Client: The target is a bacterial CENP-V/GFA domain-containing protein: MTTYTGSCHCGAVRFEVEAEIDHVRVCDCSICSMRGALNVRVPKENLRLLTPWEDLSLYRWGSRTAKDYFCPRCGILPFRLPSDPTPRELREGVRPFDGWAVNVRCLQGIDFDSLPVRRIHGSRIRLEPT

The starting nanobody, numbered sequentially, is: QVQLVESGGGVVQPGRSLRLSCAASGFTFSDEAGGWYRQAPGKQRELVASIMLDIGLTNYADSVKGRFTISRDNSKNTMYLQMNSLKPEDTAVYYCATVDHLSGRRKRYWGQGTQVTVSS

Consultant: All structures and binding outcomes here are computed, not measured.

Client: The first mutant changes the binder's S to L at position 50 and R to K at position 106. What happens?

Consultant: In CDR2, S50 touches target P52 and hydrogen-bonds to the W53 backbone. In CDR3, R106 bonds to the target backbone at E54, D55 and L56. The mutant underperforms the start in silico, with no reliable placement. Lost hydrogen bonds at either site could explain that.

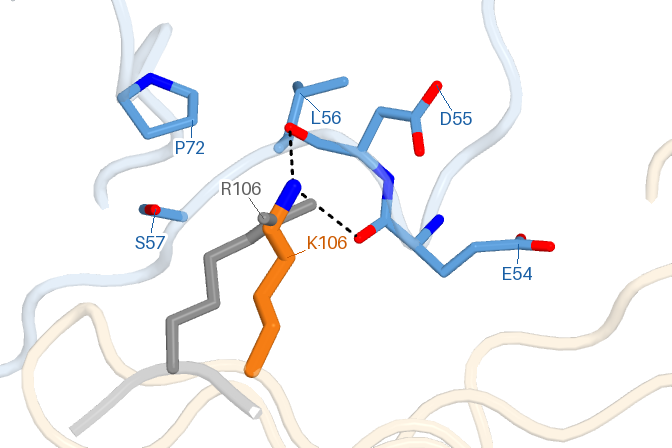
R to K at position 106, with the old side chain gray, the new one orange, and target E54, D55, L56, S57 and P72 blue. The close-ups each come from a single predicted structure, whose polar contacts are dashed; the text counts only contacts that most of the models share.

Client: What about A to F at position 33 with M to G at position 52?

Consultant: A33 in CDR1 rests against target W53 and E54, and M52 in CDR2 against target W53, Y69 and W100. This pair is predicted to bind worse, and its geometry is uncertain. Crowding at 33 or lost packing at 52 may be responsible.

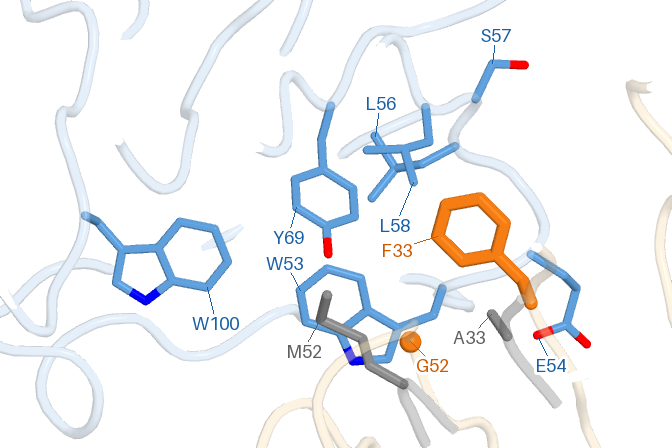
A to F at position 33 and M to G at position 52, with target W53, E54, Y69 and W100.

Client: And A to F at position 33 with H to Y at position 101?

Consultant: H101 in CDR3 touches target S57. The mutant is expected to be a weaker binder and has no dependable pose. Phenylalanine is again a suspect, though neither substitution is isolated.

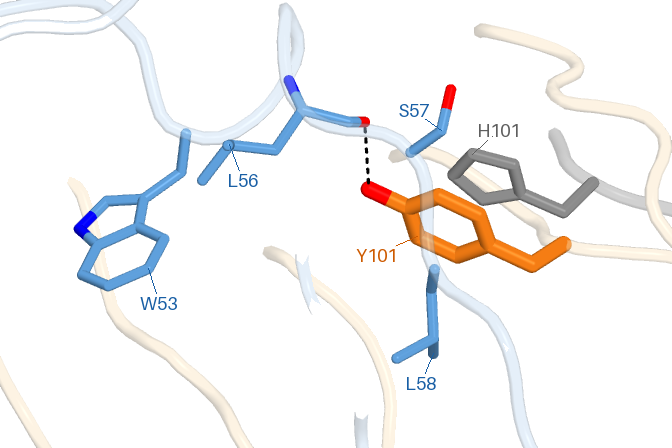
H to Y at position 101, with target W53, L56, S57 and L58.

Client: How about M to Y at position 52 with L to R at position 57?

Consultant: L57 in CDR2 lies against target K44 and, like M52, touches target W100. The combination underperforms in silico, leaving its contacts unclear. Tyrosine may be too bulky, or arginine may repel target K44.

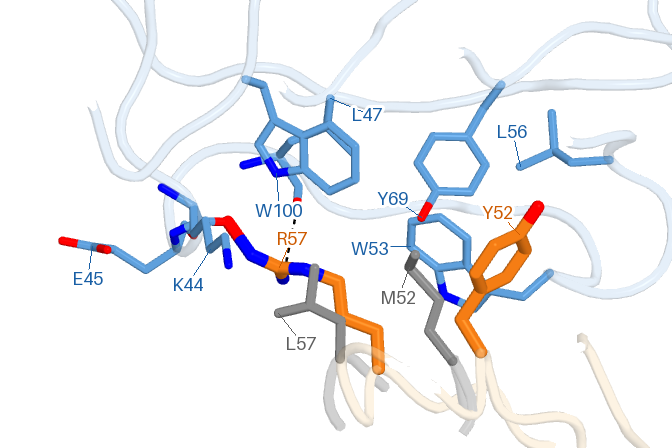
M to Y at position 52 and L to R at position 57, with target K44, W53, Y69 and W100.

Client: What does A to Y at position 33 do alone?

Consultant: It replaces the methyl group beside target W53 and E54, and predicted binding is worse. No trustworthy complex emerges, but together with the phenylalanine mutants, this suggests there is no room for a ring.

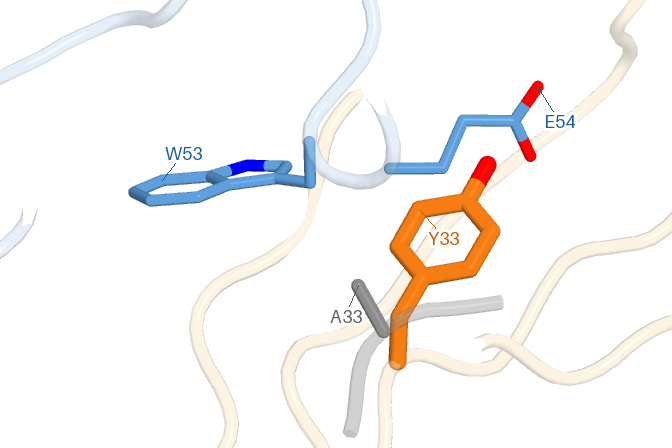
A to Y at position 33, with target W53 and E54.

Client: And R to Y at position 108?

Consultant: R108 in CDR3 forms a salt bridge with target D55 and bonds to the E54 backbone. The mutant is expected to be a weaker binder and cannot be placed reliably. This acidic patch probably favors a positive charge. The start remains the current lead.

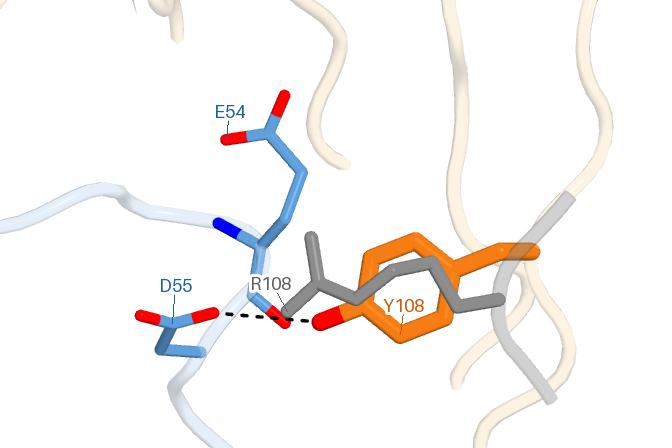
R to Y at position 108, with target E54 and D55.

Client: What about N to V at position 59?

Consultant: N59 in CDR2 hydrogen-bonds to the backbone of target L49 and T51. The mutant outperforms the start in silico and becomes the current lead. Valine nestles against those same residues, suggesting that nonpolar packing suits this spot. Binder S50 gains a hydrogen bond to target E54, and binder L57 a backbone bond to target W53, although D31 loses its contact with target L58, and L57 with target K44.

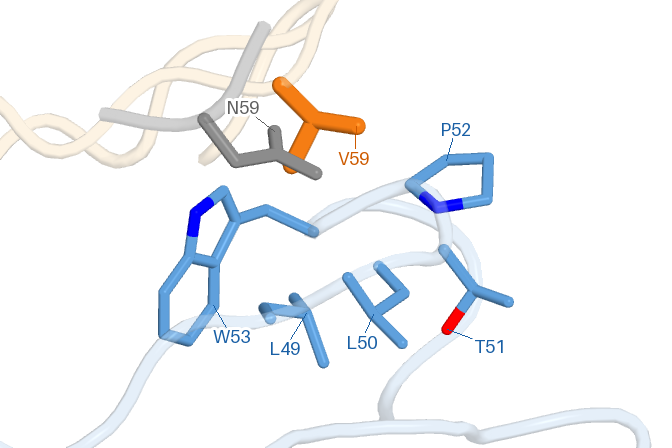
N to V at position 59, with target L49, L50, T51, P52 and W53.

Client: On that background, how does G to S at position 35 fare with A to G at position 97?

Consultant: The backbone of G35 in CDR1 bonds to target E54, which A97 in CDR3 only grazes. The pair is predicted to bind worse, with no clear docking arrangement. Serine might crowd E54, or glycine might loosen the base of CDR3.

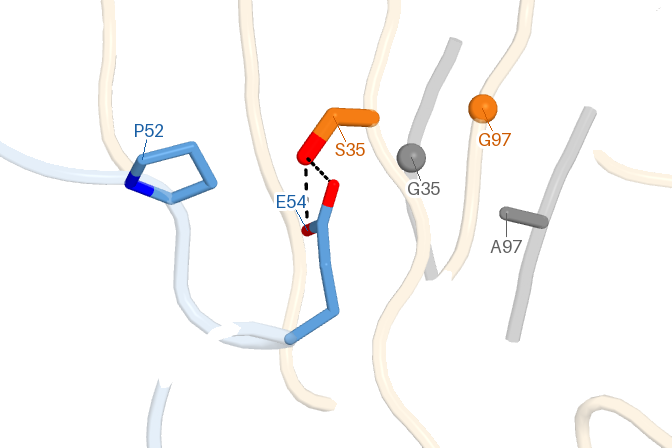
G to S at position 35 and A to G at position 97, with target P52 and E54.

Client: And L to G at position 57?

Consultant: In the current lead, L57 meets target W53 through packing and a backbone hydrogen bond. Predicted binding is about the same, so leucine stays. Glycine hardly reaches W53, which suggests those contacts are dispensable here.

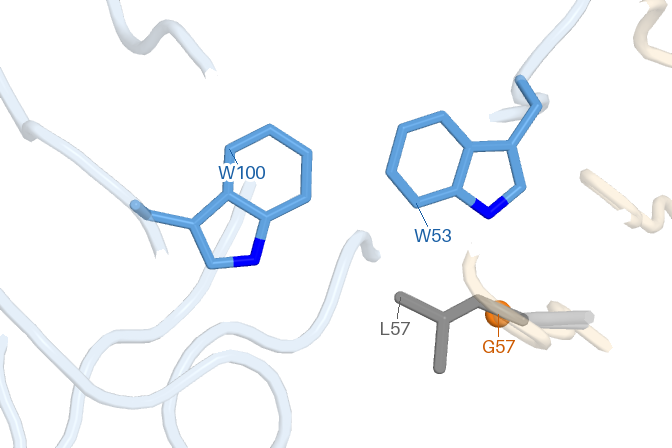
L to G at position 57, with target W53 and W100.

Client: What about L to I at position 57?

Consultant: The same contacts with target W53 are at stake. This mutant underperforms in silico and lacks a credible pose. Since glycine is tolerated, lost packing is an unlikely cause; isoleucine's branch near the backbone may fit poorly.

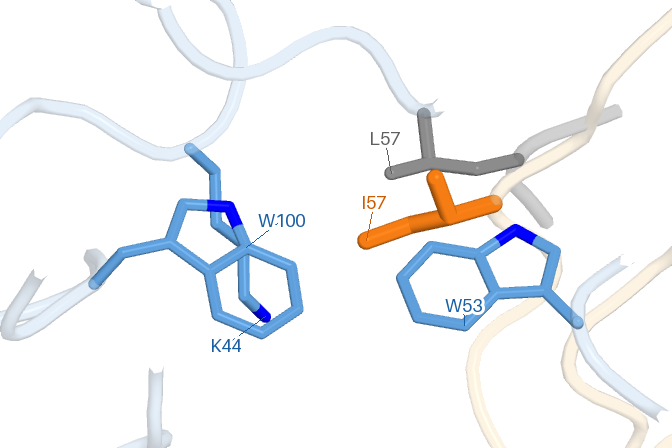
L to I at position 57, with target K44, W53 and W100.

Client: How does D to T at position 54 fare?

Consultant: D54 in CDR2 makes a salt bridge with target K67. The mutant is expected to be a weaker binder. Threonine only brushes target R60 and K67, so the missing negative charge is the likely cost.

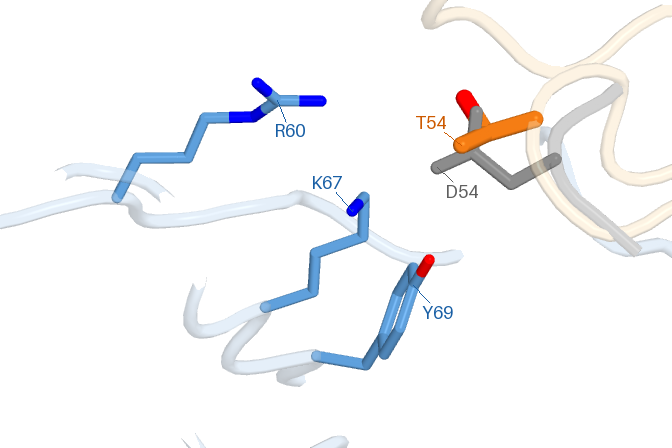
D to T at position 54, with target R60, K67 and Y69.

Client: And M to N at position 52?

Consultant: M52 now sits against target W53 and Y69. This mutant is predicted to bind far better and becomes the current lead. Asparagine keeps the W53 contact and hydrogen-bonds to Y69. A compact polar group probably suits that tyrosine's hydroxyl, offering a partner that glycine lacks and a bulky tyrosine may not position well.

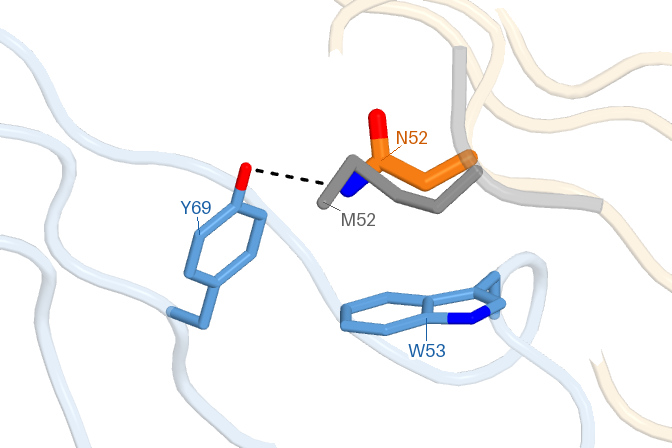
M to N at position 52, with target W53 and Y69.

Client: What about I to L at position 55 with H to L at position 101?

Consultant: I55 in CDR2 touches target L81 and W100, while H101 touches target S57. The pair outperforms the current lead in silico and replaces it. L55 adds target Y69 to its contacts, and L101 adds target E54 and a backbone-to-backbone hydrogen bond with target L58. Binder S103 also bonds to that backbone and meets target F70, while V59 reaches target L50. Better hydrophobic fit and backbone pairing may both help, but the credit cannot be divided.

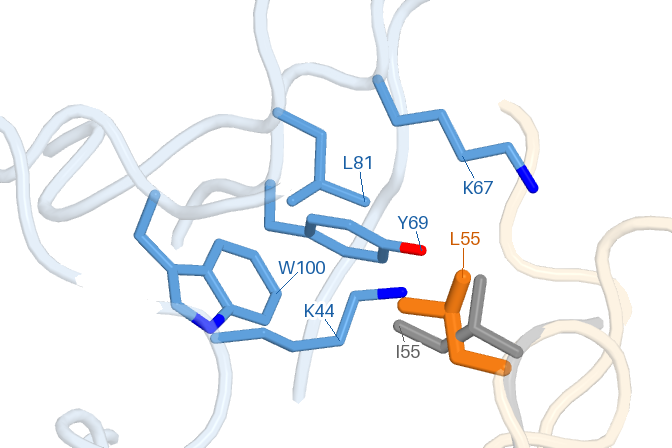
I to L at position 55, with target Y69, L81 and W100.

Client: And I to L at position 51 with L to F at position 55?

Consultant: I51 in CDR2 only skims target W53, whereas L55 lies against target Y69, L81 and W100. The mutant is predicted to bind far worse. L51 stays peripheral, F55 trades target W100 for K67, and binder L57 also loses W100, although D31 gains a salt bridge with target K67. The ring may disrupt packing around W100, but it is not examined alone.

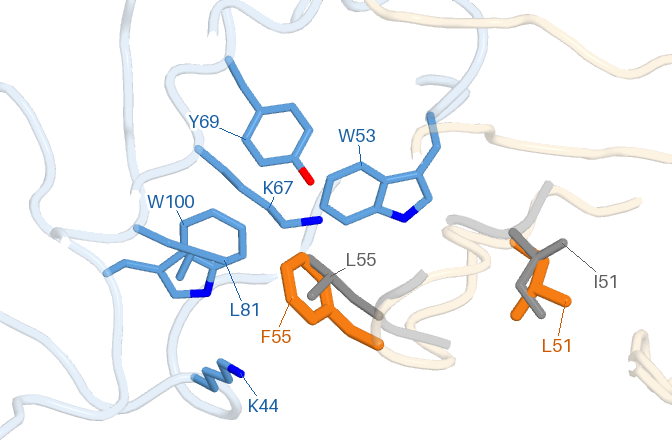
I to L at position 51 and L to F at position 55, with target W53, K67, Y69, L81 and W100.

Client: What about I to L at position 51 with S to R at position 103?

Consultant: I51 grazes target W53, and S103 in CDR3 pairs with the target L58 backbone and touches F70. The mutant roughly matches the current lead in silico and is not kept. R103 retains those contacts and adds target Y59, R108 bonds to the target E54 backbone, and L51 remains marginal. Why the extra contacts bring no gain is unclear. The result does point toward F55 as the previous mutant's problem.

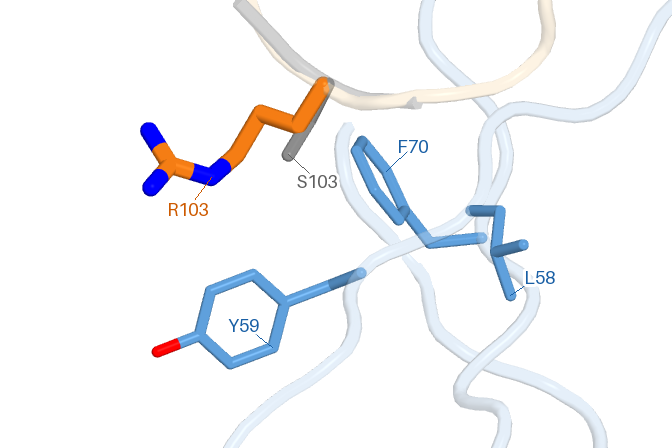
S to R at position 103, with target L58, Y59 and F70.

Client: Which design ranks highest overall?

Consultant: The one combining M to N at position 52, I to L at position 55, N to V at position 59 and H to L at position 101. It is predicted to bind far better than the start, with a confidently modelled interface: QVQLVESGGGVVQPGRSLRLSCAASGFTFSDEAGGWYRQAPGKQRELVASINLDLGLTVYADSVKGRFTISRDNSKNTMYLQMNSLKPEDTAVYYCATVDLLSGRRKRYWGQGTQVTVSS

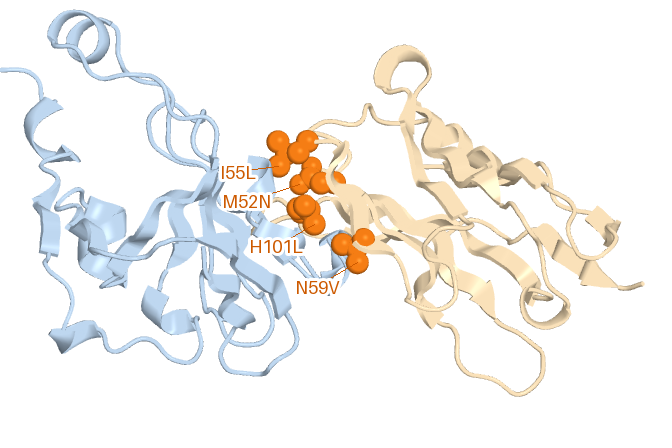
The final complex, with the target pale blue, the binder pale orange and side chains that differ from the start as orange spheres.

Client: So what does this target want from a binder?

Consultant: The predictions favor a close fit around target W53 and E54, with a small residue at binder position 33 and hydrogen bonds from G35, Y37 and S50. In CDR2, they favor asparagine at 52 for target Y69, leucine at 55 for target Y69, L81 and W100, and valine at 59 for target L49 through T51. In CDR3, L101 and S103 pair with the target L58 backbone, while R106 bonds to the backbone nearby. Complementary charges are preferred: D54 for target K67, and R108 for target D55.

Position 103 appears tolerant, and 57 accepts glycine but not isoleucine. The predictions argue against aromatic rings at 33 and probably 55, and against removing the charges at 54 and 108.